The head-tail joining protein from Sphingomonas posed a problem of mixed chemistry. Its site was a largely helical surface where phenylalanines and a leucine lay among arginines, glutamates and a lysine, so a binder had to meet oily side chains and charges of both signs at close quarters.

Target sequence: MGFSERRRFLVDAGFEEFGEPAEYIDVTAGTKLPVVIRRRDRDEEDRFGNVSIKSRSIIFRVRSWQVRQPQPGDLIEVSGGDLAGLYEVRPDPMLDAKGVWDCPVERRAQ

Starting minibinder, 93 residues: SEEILKLLIKISNIVAKQLKKLLKFFKENKDELSEEEVEEVKKALKQLKRLYISTMLQIEDIADIVIGSYREIIDEAFEQFTKIIKEFDKIVQ

Here is the predicted structure of the unmutated complex.
């Protein structure tokens, strides 16, 4: 088993152990795709002169072999748990070196 | 971050060793354990598995920013992880 296969095995193990089942909704195509997501909170810091302002955004991580290229405006519906609900993907999803997308999301009212 | 990587590798080896020992114990003694004891051992195995996966994910997060000299050690840790988790999945339901 090569390095890429071992890295992918670890990523899959992490999603299986710590992830939440969800549906990725491609709004343009009108399609739904089952996925597993992992939540990552990111503290963001903005500077205005000598004052730092800290804010928090919600990141959903999804494997690129489940969703090739997530797009702003698409939806993620989490079926259960504390994260249950509908979320909109916001600019800009970022692909990391291990093939996992960090998708900024905002919760939508249902 | 190099110091954190060294510590994480050390932790991963300790957890791997403990997980291998408990897997061997469970495989060899499962039929002699009560239902309650089987569930207690399974719980401990699952907790070790979660710790092991978490530790390896942290190693991976650092691996891309640590240059050169640790690649072989990290590759060995990933290979060991893959083998142990596959064995876990065979033995624990």
């Amino acid at each position: 088993m090569g390095f890429s296969e071992r890295r992918r095995f670890l990523v899959d193990a992490g999603f299986e152990e710590f992830g939440e089942p969800a549906e990725y909704i491609d709004v343009t195509a009108g399609t739904k795709l089952p996925v597993v997501i992992r939540r990552r909170d990111r503290d963001e810091e903005d500077r205005f002169g000598n004052v730092s302002i800290k804010s928090r955004s919600i990141i959903f991580r999804v494997r690129s072999w489940q969703v090739r290229q997530p797009q702003p405006g698409d939806l993620i519906e989490v079926s259960g748990g504390d994260l249950a609900g509908l979320y909109e993907v916001r600019p800009d999803p970022m692909l990391d070196a291990k093939g996992v997308w960090d998708c900024p999301v905002e919760r939508r009212a249902q | 971050s190099e110091e954190i990587l060294k510590l994480l590798i050390k932790i991963s080896n300790i957890v791997a060793k403990q997980l291998k020992k408990l897997l061997k114990f469970f495989k060899e003694n499962k039929d002699e354990l009560s239902e309650e004891e089987v569930e207690e051992v399974k719980k401990a195995l699952k907790q070790l598995k979660r710790l092991y996966i978490s530790t390896m994910l942290q190693i991976e997060d650092i691996a891309d920013i640590v240059i050169g000299s640790y690649r072989e050690i990290i590759d060995e840790a990933f290979e060991q992880f893959t083998k142990i988790i596959k064995e876990f999945d065979k033995i624990v339901q």

All structures and shifts in binding described here were predicted by computation, and none was measured. The binder faced the site with its helices 2 and 3. A script made each set of binder edits on the reference, meaning the best design so far.

The first design combined I53K in helix 2 with D75T in helix 3. I53 had rested against target A13, E17 and F18, and D75 against target F3. The design ranked far worse. K53 formed salt bridges with target E16 and E17 but lost F18, suggesting that ion pairs were a poor exchange for nonpolar packing there.

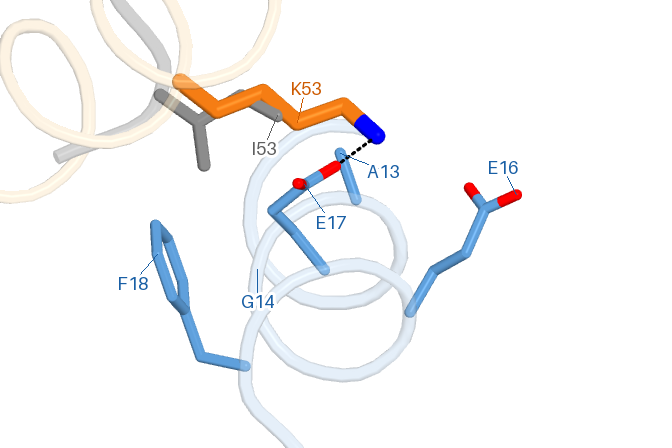
Binder edit I53K, with the old side chain gray, the new one orange, and target A13, G14, E16, E17 and F18 blue. The close-ups each come from a single predicted structure, whose polar contacts are dashed; the text counts only contacts that most of the models share.

R50I and L57I both altered helix 2, where R50 had touched target F18 and paired with E17, and L57 had covered target L10 and F18. A weaker binder was expected. Both isoleucines kept those neighbors, but the salt bridge from position 50 vanished. Binder K49 paired with target E17 instead, apparently without making up the loss.

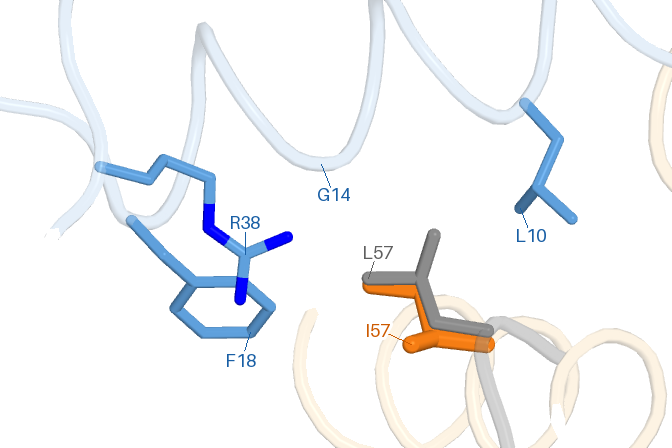
Binder edit L57I beside target L10, G14, F18 and R38.

I53W enlarged the residue facing target A13, E17 and F18, while F78D replaced a helix 3 ring lying against target F3, R6 and L10. This design ranked far worse. It could not be placed reliably on the target, so no contacts explained the result. Crowding by tryptophan and burial of an acid were both plausible causes.

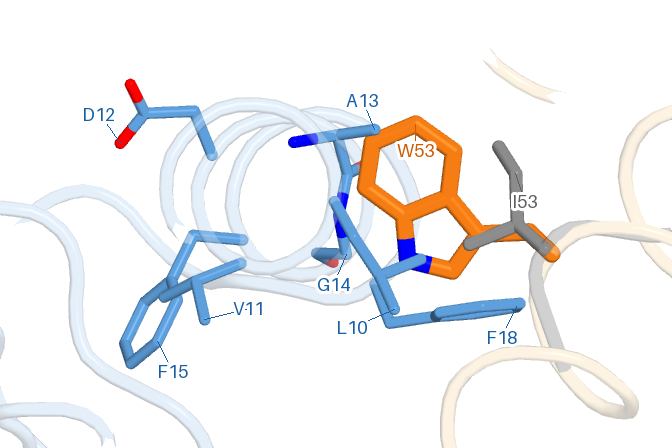
Binder edit I53W, overlaid on the reference pose, near target L10, A13, G14, F15 and F18.

K49R, R50Y and D64Q came together on helix 2. K49 had grazed target E17, R50 had contacted E17 and F18, and D64 had paired with target R7. The result ranked worse. R49 bridged to target E16 and E17, Y50 kept its packing without a salt bridge, and Q64 merely brushed target K98. The new ion pairs seemed not to replace the old ones.

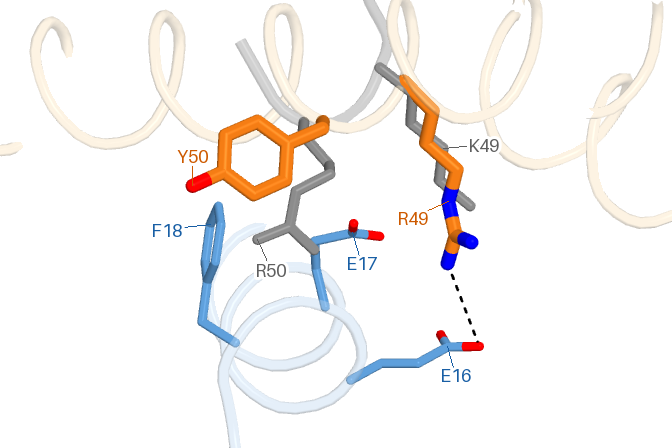
Binder edits R50Y and K49R with target E16, E17 and F18.

D64I replaced the acid paired with target R7, and T82Y enlarged a helix 3 residue touching target M1 and F9. The ranking hardly moved, and the reference stayed. I64 leaned on target K98, which lost its salt bridge to binder E60, while Y82 kept the same partners. The charge at 64 appeared dispensable, unless the tyrosine masked a cost.

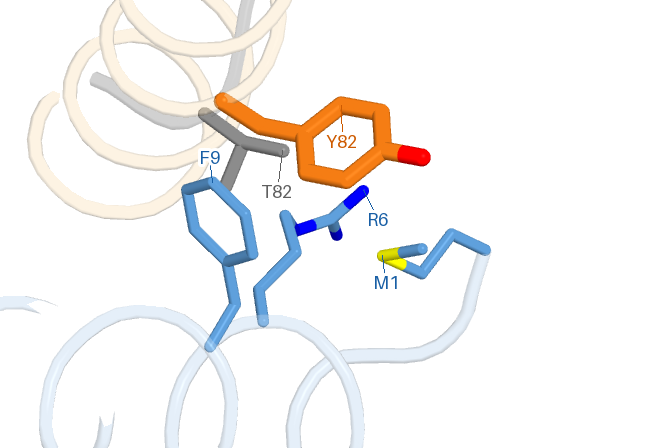
Binder edit T82Y near target M1, R6 and F9.

D75I and F78M changed two residues beside target F3, with F78 also reaching target R6 and L10. The design ranked better and became the reference. I75 stayed on F3, and M78 added target R7 to the ring's former contacts. Elsewhere, binder S54 met target F18, and binder E79 paired with target R6. A flexible chain at 78 or an oilier neighbor for F3 may have helped, but neither was isolated.

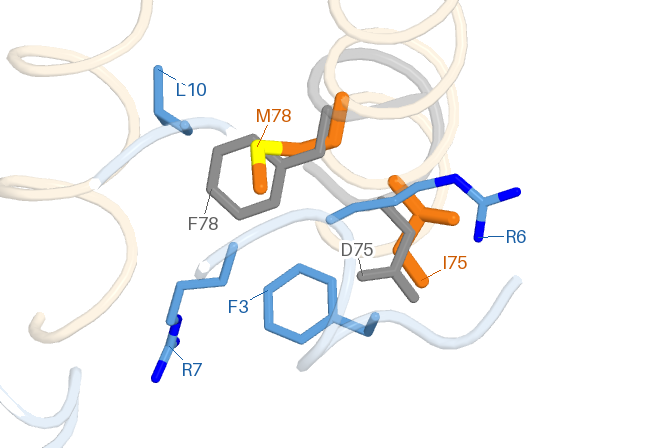
Binder edits F78M and D75I against target F3, R6, R7 and L10.

R50K and I53L were conservative edits to residues that both touched target E17 and F18, with I53 also on A13. The model expected weaker binding. K50 kept only F18, L53 added target G14, and binder S54 lost F18. Positive charge alone seemed insufficient at 50, perhaps because lysine lacks arginine's reach and broad hydrogen-bonding tip, though the altered branching at 53 could also have mattered.

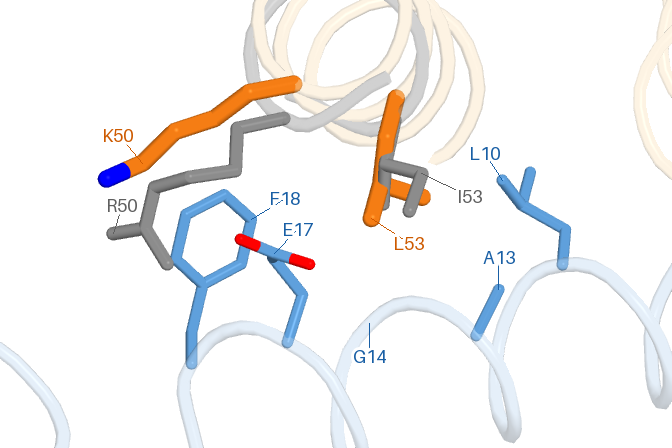
Binder edits I53L and R50K with target L10, A13, G14, E17 and F18.

I75A trimmed the side chain on target F3, and E79I replaced the helix 3 acid paired with target R6. This design ranked about level with the reference and was not kept. A75 made no lasting contact, I79 still lay against R6, and binder D64 gained a salt bridge to target K98. Either the lost interactions were modest or the gains offset them.

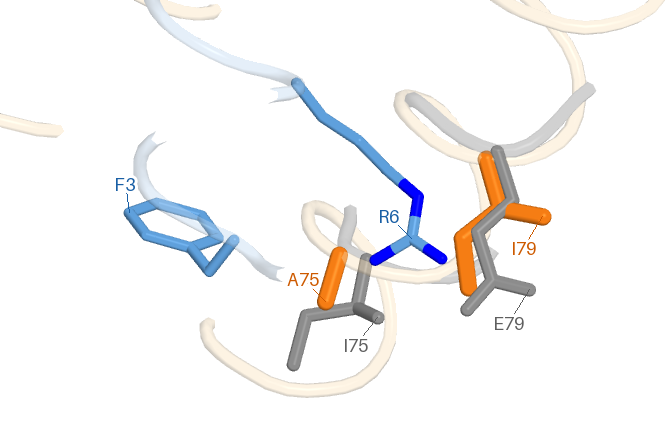
Binder edits E79I and I75A beside target F3 and R6.

The next design carried L33M, E60D and T82I. L33, in a loop, had no stable target contact. E60, in helix 2, had touched target R7, L10 and K98, pairing only with R7 in this reference, and T82 had touched target F9. A stronger binder was expected, and all three edits were carried forward. D60 bridged to both R7 and K98, I82 added target R6, and M33 remained uninvolved. The shorter acid may have fitted better between the two positive groups, or the added packing may have counted.

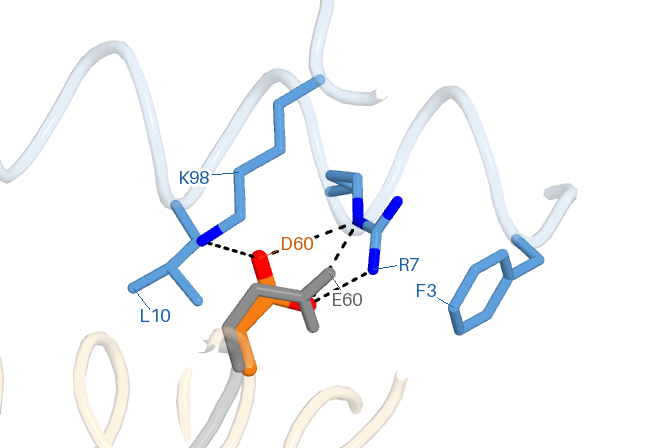
Binder edit E60D among target F3, R7, L10 and K98.

M78Y and E79D altered adjacent residues, with M78 then touching target F3, R6 and R7, and E79 paired with R6. The design ranked better and took over as the reference. Y78 contacted target F3, R6 and L10, D79 kept the salt bridge, and binder I75 now reached R6 too. Together the edits probably gave a closer fit around that arginine.

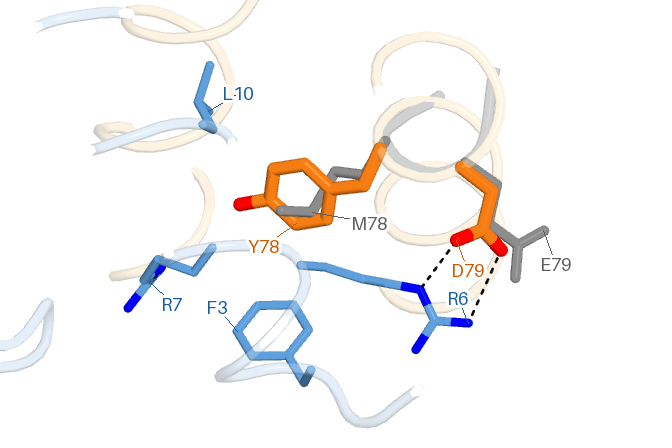
Binder edits M78Y and E79D with target F3, R6, R7 and L10.

R50Y, D61S and I82L followed. R50 had paired with target E17, D61 in helix 2 had paired with target K98, and I82 had touched target M1, R6 and F9. A far weaker binder was expected. Both salt bridges disappeared, L82 lost R6, and binder D60 no longer packed against target R7. Losses across the interface likely added up.

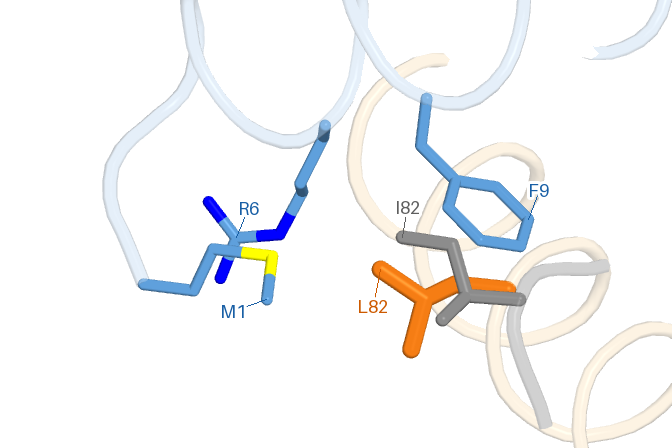
Binder edit I82L beside target M1, R6 and F9.

I53M, D60W and R71E were tried together. I53 had sat on target A13, E17 and F18, D60 had touched target L10 and bridged R7 and K98, and R71 in helix 3 had no regular partner. The design ranked far worse. No dependable binding arrangement emerged, leaving the cause uncertain, although a bulky ring seemed a poor substitute for a small acid between two positive charges.

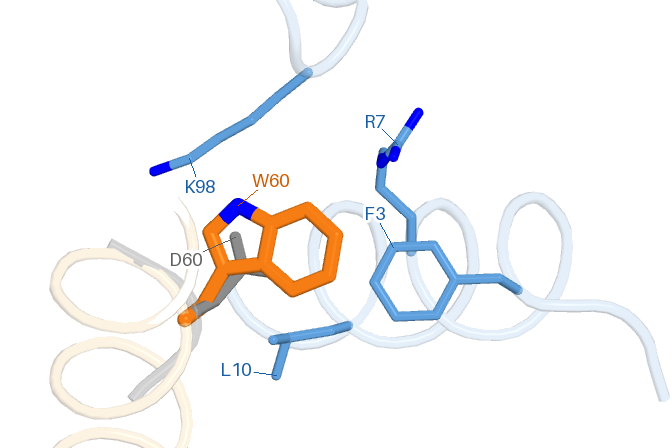
Binder edit D60W with target F3, R7, L10 and K98.

D61A, I75E and I85M changed, respectively, an acid paired with target K98, a residue against target F3 and R6, and a helix 3 residue on target F9. This combination ranked worse. A61 only skimmed K98, E75 kept F3 but lost R6, and M85 stayed on F9, while binder I82 lost target M1. The missing salt bridge and the return of a charge beside F3 were both possible costs.

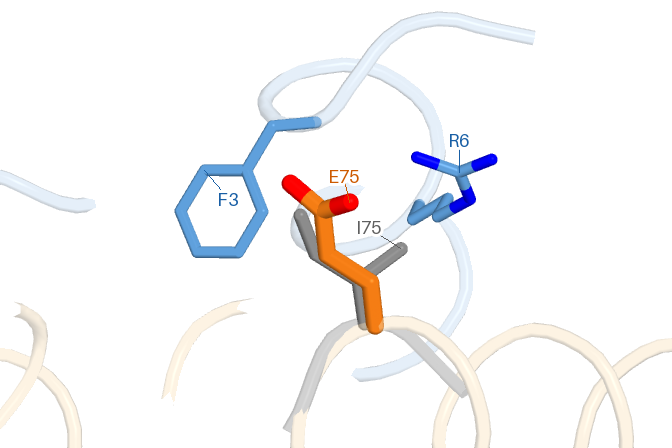
Binder edit I75E near target F3 and R6.

Another design joined S54L, Y78F and D79P. S54 in helix 2 had been at the fringe of target F18, Y78 had covered target F3, R6 and L10, and D79 had paired with R6. Binding was expected to weaken. L54 settled on F18 and F78 added target R7, but P79 lost the salt bridge, and binder D60, I75 and I82 each lost some packing. Proline, which lacks a backbone NH, may have distorted helix 3.

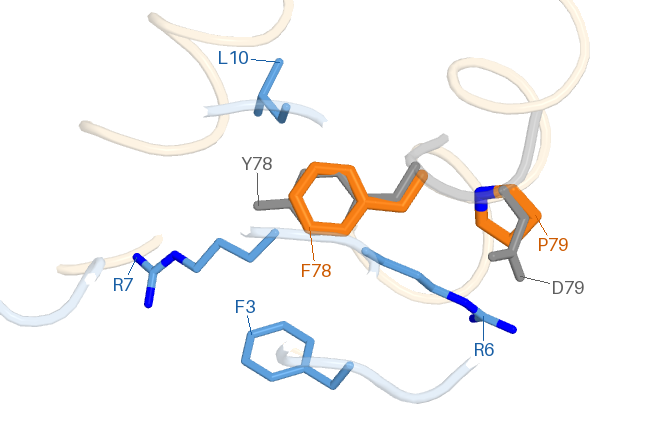
Binder edits Y78F and D79P against target F3, R6, R7 and L10.

K43N in helix 2 and K83I in helix 3 replaced lysines with no persistent target contact. The ranking was essentially unchanged, and the reference stood. Neither new residue engaged the target, which probably explained the indifference.

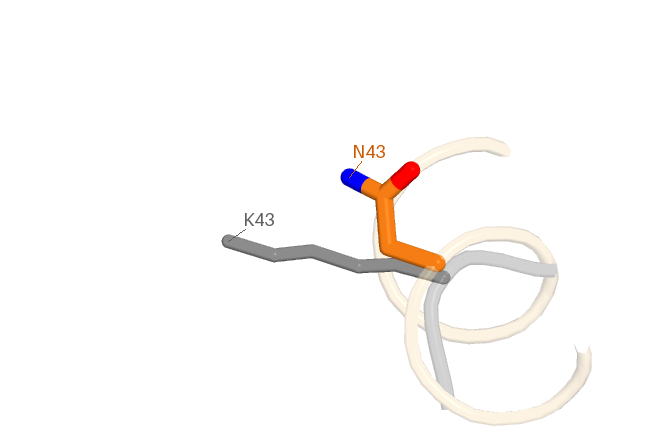
Binder edit K43N, with no target residue near enough to draw.

A63V enlarged a helix 2 residue that had just reached target R7, and I67L altered a loop residue with no stable target partner. The design ranked about the same and was not adopted. V63 met target F3, binder Y78 gained R7, and L67 remained uninvolved. The added contacts did not explain the level result.

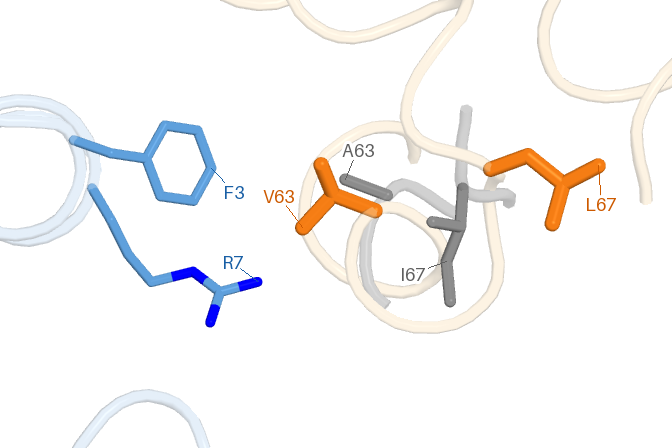
Binder edits A63V and I67L with target F3 and R7.

The best design overall carried L33M, E60D, D75I, F78Y, E79D and T82I relative to the start. It ranked far better than the starting binder, and its interface was predicted with confidence.

Its sequence: SEEILKLLIKISNIVAKQLKKLLKFFKENKDEMSEEEVEEVKKALKQLKRLYISTMLQIDDIADIVIGSYREIIIEAYDQFIKIIKEFDKIVQ

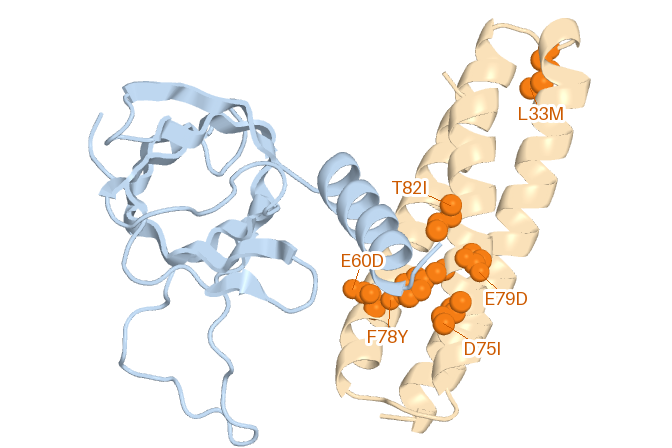
The whole final complex, with the target pale blue, the binder pale orange, and side chains that differ from the start as orange spheres.

Because edits always came in groups, preferences at single positions remained inferences. The predictions favored a nonpolar center, with binder I53, M56, L57 and F81 covering target L10, A13 and F18, and binder F81, I82, I85 and the chain of K86 surrounding target F9. Beside target F3 and R6, they favored tyrosine at binder position 78 together with aspartate at 79, and isoleucine at 75, although alanine there was tolerated in one pairing. Around that center they favored complementary charges: binder R50 for target E17, a short acid at binder 60 for target R7 and K98, and binder D61 for K98. The acid at binder 64 seemed less important.

The predictions disfavored every design that replaced binder R50, I53 or D61, even conservatively. They also counted against designs that introduced a bulky ring at binder position 60, an acid at 75 or 78, or a proline at 79.